The target is a transferase from Streptomyces sp. NBC_00210: MIGRPDGPSPDGGITVGTRTALGDHLVAEGGGGLAIGADVTLGDAVTITTSTHEHRTPGRPWTAAPVYIATGVVVGDGATIVGPVRIGAGATIAPDAVVTRSVASGETSKGIFG

The starting design is an 83-residue minibinder: HVRRRSSRRGYIVLYSEEKDTIVIVLFARVREGDERGRRILDEFIDELLRRSNVEVYDVGLIEVSEEELREMIREIREFIASL

Folding the sequences together gives this model.
């Protein structure tokens, strides 16, 4: 798990609930806030980012883009989650999905185009 | 259909033929104090944003060298040109 030194809080806050499996090769950047609930399953090679830069503002200042993953979520291998998003309880993220928008509880997301 | 290219933690670029939309997630950032690298990256992002069908998510998570930055830029340009 990686914090960003150039954000308002480089260590951010990463919290992980009970019985949650994080998989191998996770890249989780929590500088903007990352809360992972209980009974979550992350596949291998998942990437989670909680930072964004305002690309239409000179200097591209850092902005927190928190990610919340509720209880019972399953995230497929190779998925990328780009905050700010909330992933509702029991949702499923397809393998290799690129998620940039919140996902409702119980729904399956194939990412931004699917 | 969706076309995709990525490099290990440097970027992801997606293209939807149906929506004629390109989405780019940039994980790369330059080392603090690398003024040339910062200018190169900023100019590239400006280039991307001049296209009306591009969305850019500038994450800036993984520090890259100027050489890696130029390679990423070349790869993204090649992908876009192939569309």
């Amino acid at each position: 798990m990686i914090g960003r030194p150039d954000g308002p809080s480089p260590d951010g806050g990463i919290t992980v609930g009970t019985r949650t499996a994080l998989g191998d090769h996770l890249v989780a950047e929590g500088g903007g806030g990352l809360a992972i609930g209980a009974d979550v399953t992350l596949g291998d090679a998942v990437t989670i980012t909680t930072s964004t830069h305002e690309h239409r503002t000179p200097g591209r200042p850092w902005t927190a883009a928190p990610v919340y993953i509720a209880t019972g979520v399953v995230v497929g291998d190779g998925a990328t989650i780009v905050g700010p998003v909330r992933i509702g309880a029991g949702a499923t993220i397809a393998p290799d999905a690129v998620v940039t928008r919140s996902v409702a509880s119980g729904e399956t997301s194939k990412g931004i185009f699917g | 259909h969706v076309r995709r290219r990525s490099s290990r933690r440097g970027y992801i670029v997606l293209y939807s033929e149906e929506k004629d939309t390109i989405v780019i997630v940039l994980f790369a950032r330059v080392r603090e104090g690398d003024e040339r690298g910062r200018r190169i990256l900023d100019e590239f992002i400006d280039e991307l944003l001049r296209r009306s069908n591009v969305e850019v998510y500038d994450v800036g998570l993984i520090e890259v060298s100027e050489e890696e930055l130029r390679e990423m830029i070349r790869e993204i340009r090649e992908f876009i040109a192939s569309l």

The site spans a face of target strands and the loops around it. In the starting complex, binder strands 2 and 3 lay I12, L14, V23 and V25 across target T80, V82, V98, I112 and F113. On binder strand 4, D58 forms a backbone hydrogen bond with target H53, and the following loop bonds to target R4. Binder helix 1 faces target H55 and R60.

All structures and binding effects described here are computed, and only experiments could confirm them. Each variant is made from and compared with the parent sequence, the best design up to that point.

L14→G, in binder strand 2, improves predicted binding. The leucine rests against target V98 and F113, whereas glycine only grazes F113. Nearby, binder S16 moves from target F113 to I112 and hydrogen-bonds to its backbone, and binder K19 also reaches I112. Removing the side chain probably lets this target loop settle differently against the sheet. The mutation is carried forward.

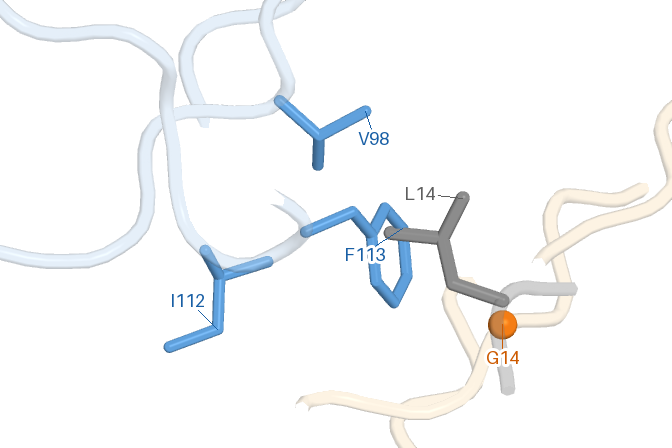
L14→G with target V98, I112 and F113, showing the old side chain in gray, the new residue in orange and target residues in blue. The close-ups each come from a single predicted structure, whose polar contacts are dashed; a bond that most other predictions lack is treated as absent in the text.

D42→L, in helix 1, leaves predicted binding essentially unchanged. Leucine keeps the contact with target R60 but cannot form the aspartate's salt bridge. Either that bridge is worth little, or gains elsewhere, including a salt bridge from binder E55 to target R101, offset it. The parent sequence keeps D42.

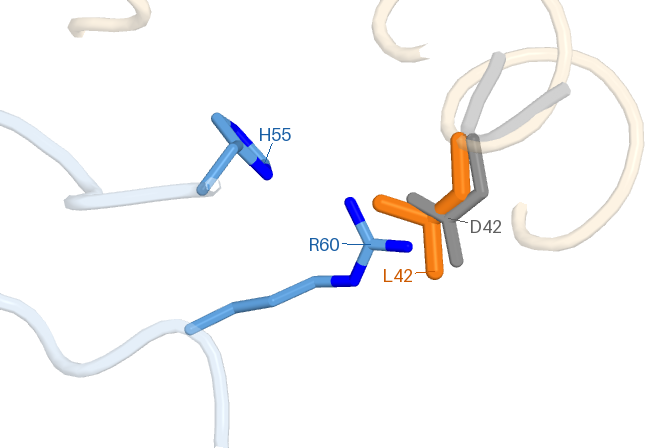
D42→L with target H55 and R60.

I12→G, in strand 2, brings a large predicted loss. Isoleucine spans target T80, V98 and F113, while glycine hardly reaches even F113. The binder shifts on the target, and its S16 and K19 lose their hold on target I112. The side chain at position 12 appears to help seat the sheet, and it stays.

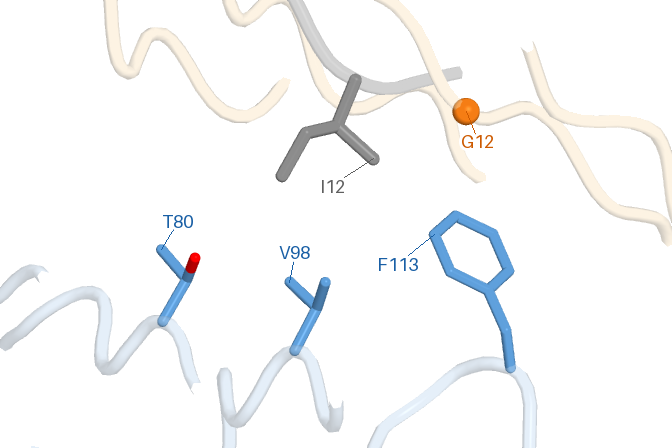
I12→G with target T80, V98 and F113.

K19→Y, in the loop between strands 2 and 3, gives a predicted gain. Both residues lie against target R101 and I112, but lysine puts a positive charge beside the arginine. Tyrosine plausibly removes that repulsion while offering a broad surface to both neighbours. Target R101 also gains a salt bridge with binder E55 and a hydrogen bond with binder Y57. This variant becomes the parent sequence.

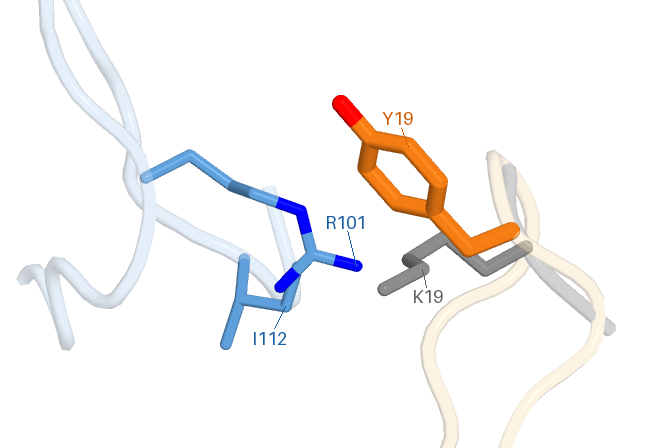
K19→Y with target R101 and I112.

With V2→Y, near the binder's N-terminus, predicted binding is about the same. Neither residue makes lasting contact with the target in this background, so the larger ring seems to have nothing to engage. The mutation is not kept.

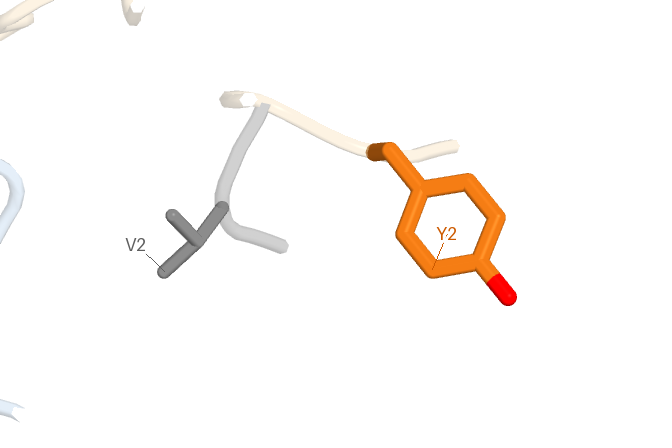
V2→Y, with the old binder overlaid on the new pose and no target residue near enough to draw.

I12→T makes little difference to predicted binding. Threonine retains target F113 and gives up T80 and V98, while binder F27 picks up contact with T80. Set beside the glycine result, this suggests that a modest, β-branched side chain is enough here, even a polar one. I12 remains in the parent sequence.

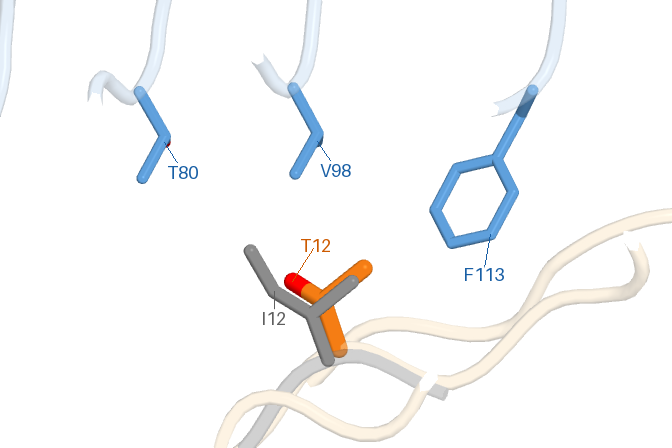
I12→T with target T80, V98 and F113.

Y19→R together with E55→H, in strand 4, sharply reduces predicted binding. Arginine loses the tyrosine's contacts with target R101 and I112 and returns a positive charge to R101's vicinity. Histidine loses the glutamate's salt bridge to the same residue. Both changes look unsuited to a basic patch, though their shares of the loss cannot be separated. Neither is kept.

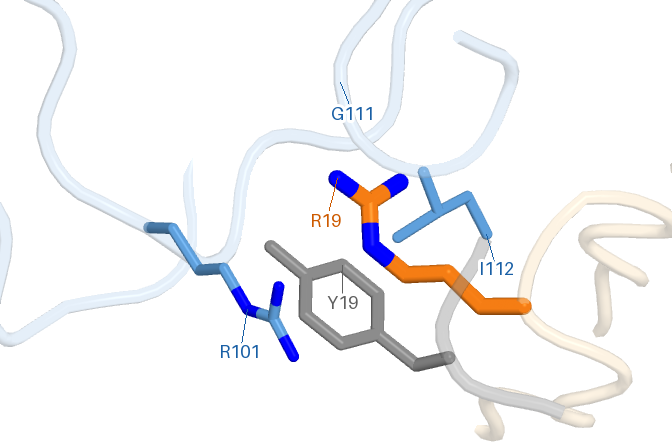
Y19→R with target R101, G111 and I112.

S6→R in strand 1, combined with L49→E in helix 1, improves predicted binding. Glutamate keeps the leucine's contact with target H55 and adds target R56, where a negative charge may suit the basic surroundings. Binder position 6 has no stable contact before or after, but its neighbour R5 takes over from binder R4 in bonding to the backbone of target D96, and also meets target F113. Either mutation could be responsible, and both enter the parent sequence.

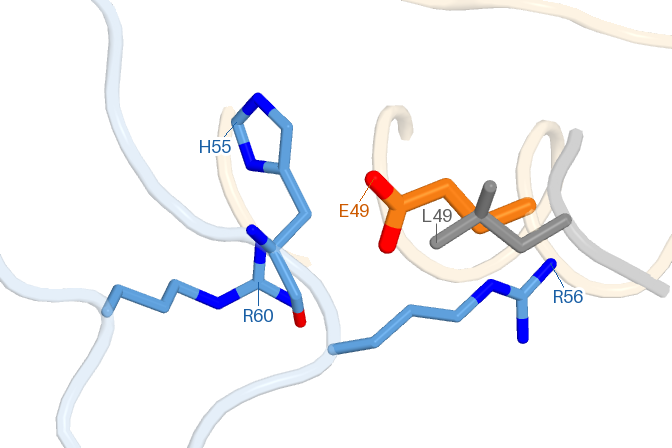
L49→E with target H55, R56 and R60.

Pairing R4→V in the binder's N-terminal loop with Y15→E in strand 2 produces a large predicted loss. Valine touches target F113 but cannot reproduce the arginine's hydrogen bond to its backbone. Position 15 only skims F113 with either side chain. The missing bond may matter, or glutamate may unsettle the binder's sheet; this variant cannot distinguish the two, and it is set aside.

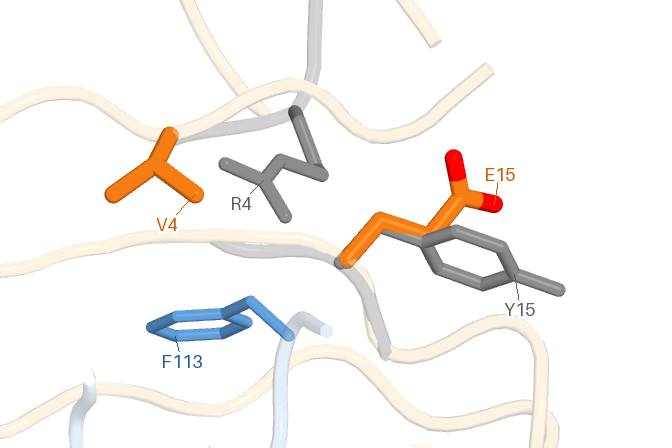
R4→V and Y15→E with target F113, the old binder overlaid on the new pose.

I12→F greatly reduces predicted binding. The ring still meets target T80 and V98 but loses F113, a small change in contacts for so large an effect. Since threonine is tolerated and glycine is not, the position probably needs a side chain of intermediate size, which phenylalanine exceeds. Isoleucine stays.

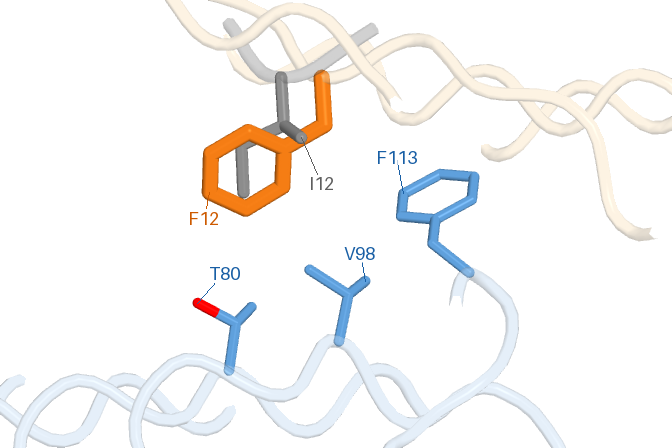
I12→F with target T80, V98 and F113.

F27→N, in the loop after strand 3, results in a predicted loss. Phenylalanine lightly brushes target T47, T49 and T80, and asparagine makes no persistent contact. The backbone hydrogen bond from binder G60 to target R4 also disappears, so the ring may help support the neighbouring binder loop. F27 is retained.

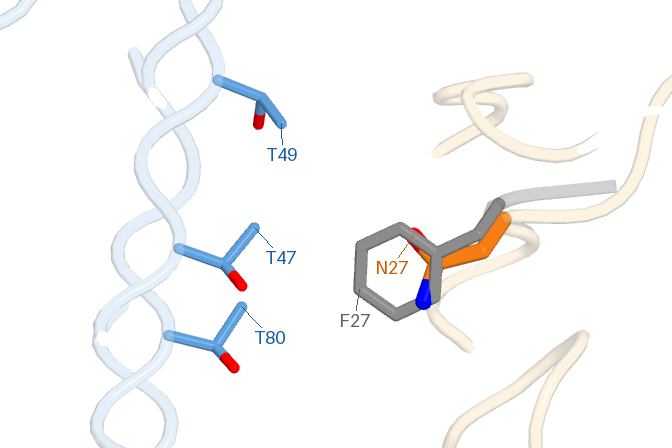
F27→N with target T47, T49 and T80.

Y19→E with G60→P, in the loop after strand 4, strongly reduces predicted binding. Glutamate forms a salt bridge with target R101 and still touches I112, which looks favorable by itself. Proline meets target H53 but loses the glycine's backbone hydrogen bond to target R4. Its rigid ring may distort the loop, although losing the tyrosine could also contribute. Both mutations are dropped.

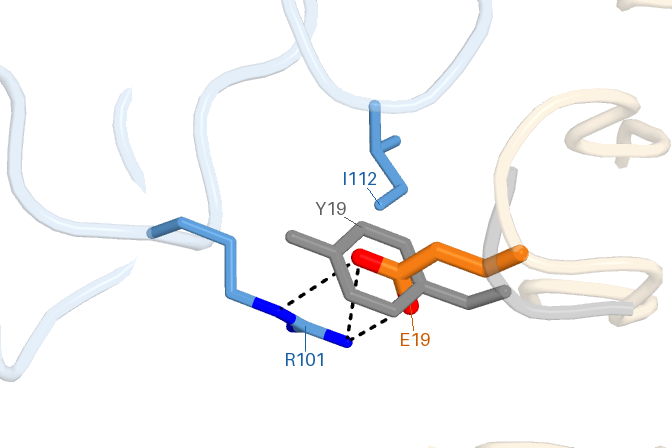
Y19→E with target R101 and I112.

With Y15→L and E55→K together, predicted binding is reduced. Position 15 remains at the fringe of target F113. Lysine at 55 forfeits the salt bridge to target R101, which pairs with binder E18 instead, and binder V23 loses target I112. This fits a preference for an acid at 55, but no variant changes that position alone. The parent sequence stands.

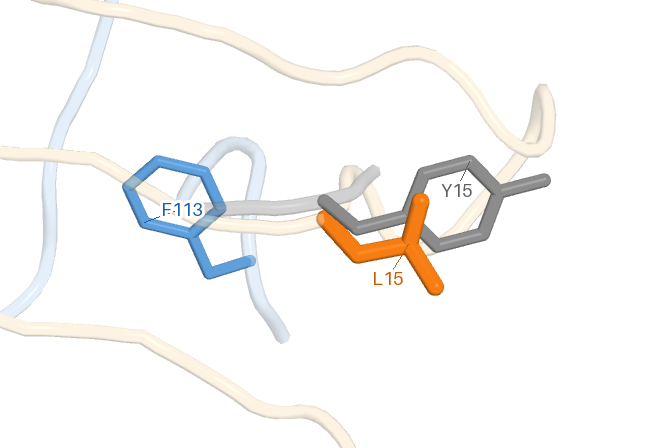
Y15→L with target F113.

I45→H, in helix 1, yields no clear predicted gain or loss. Histidine keeps the isoleucine's contact with target H55, adds a hydrogen bond to it and reaches target R60. The cost of taking a polar group out of water may cancel these additions, and the mutation is not adopted.

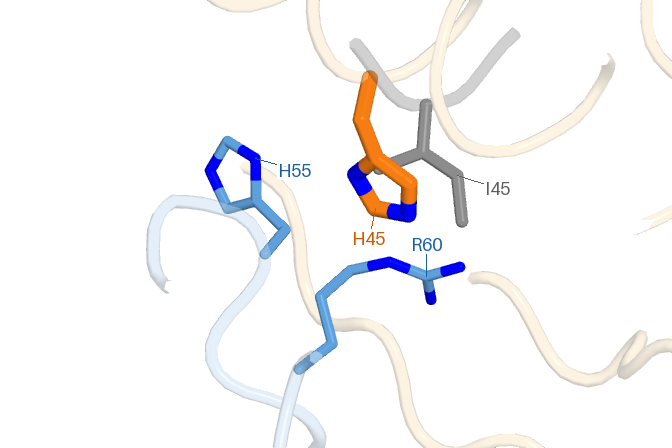
I45→H with target H55 and R60.

V56→L, in strand 4, leaves predicted binding about where it is. Valine has no steady partner on the target, whereas leucine lies against target H55 and bonds to it through the backbone. Binder I45 meanwhile loses H55, so contacts may simply be redistributed. The parent sequence keeps V56.

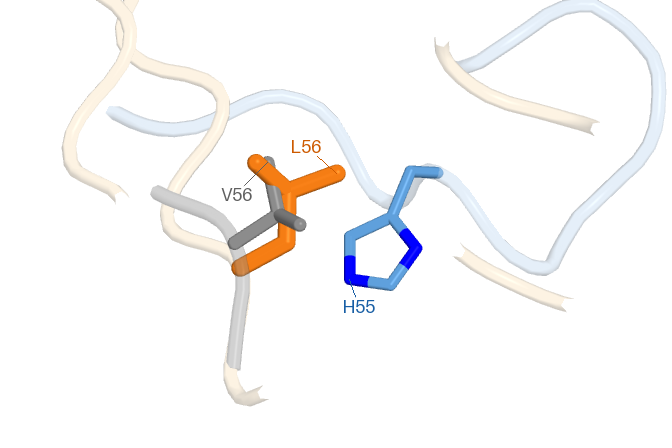
V56→L with target H55.

G14→E causes a large predicted loss. Glutamate makes fuller contact with target F113 than glycine does, but binder R5 and I12 both lose that ring, and R5 also loses its bond to target D96. As with the original leucine, a side chain here seems to obstruct the preferred placement of F113. Glycine is kept.

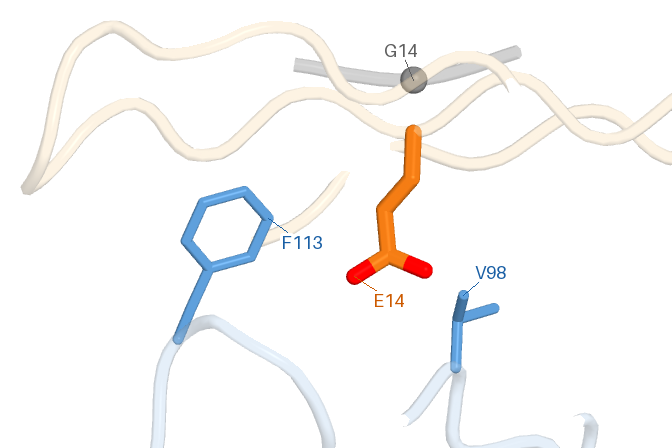
G14→E with target V98 and F113.

After I45→V, predicted binding is effectively unchanged. The shorter side chain still reaches target H55, and binder D58 gains a hydrogen bond to that histidine. With isoleucine, histidine and valine all faring alike, position 45 appears permissive. I45 stays.

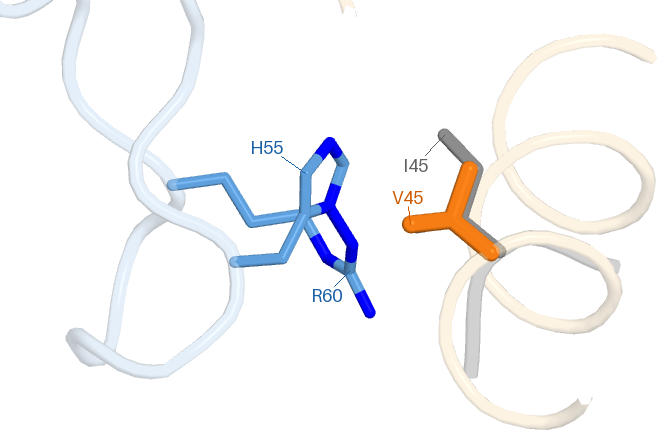
I45→V with target H55 and R60.

The best design overall carries S6→R, L14→G, K19→Y and L49→E, and its predicted binding is greatly improved over the start, with a confidently modelled interface.

Its sequence is: HVRRRRSRRGYIVGYSEEYDTIVIVLFARVREGDERGRRILDEFIDELERRSNVEVYDVGLIEVSEEELREMIREIREFIASL

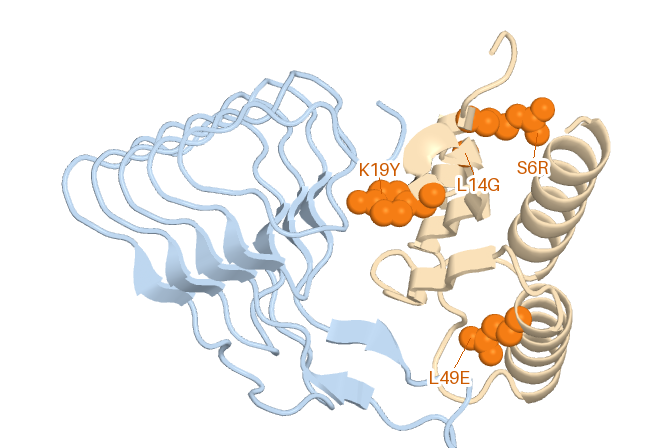
The final complex, with the target in pale blue, the binder in pale orange and side chains that differ from the start as orange spheres.

The predictions favor a binder that fits closely around target I112 and F113 without crowding them. That means glycine at binder position 14 and a medium, β-branched residue at 12, either isoleucine or threonine. Around these, binder V23 supplies hydrophobic contact, while binder R4, R5 and S16 hydrogen-bond to the target backbone. Beside target R101, the favored arrangement is tyrosine at 19 with glutamate at 55, though the evidence for the glutamate comes from paired mutations.

Across the rest of the site, the best model holds the backbone of binder residues 58 to 60 against target H53 and R4, and covers target V82 with binder V25 and Y57. Phenylalanine is preferred to asparagine at binder position 27, and R6 and E49 are favored as a pair. Substitutions at binder positions 2, 42, 45 and 56 bring no predicted gain, even where they add contacts. The predictions argue against leucine or glutamate at 14, glycine or a bulky ring at 12, and positive charge facing target R101. Less certainly, they also argue against proline at 60 and against replacing binder R4 or Y15.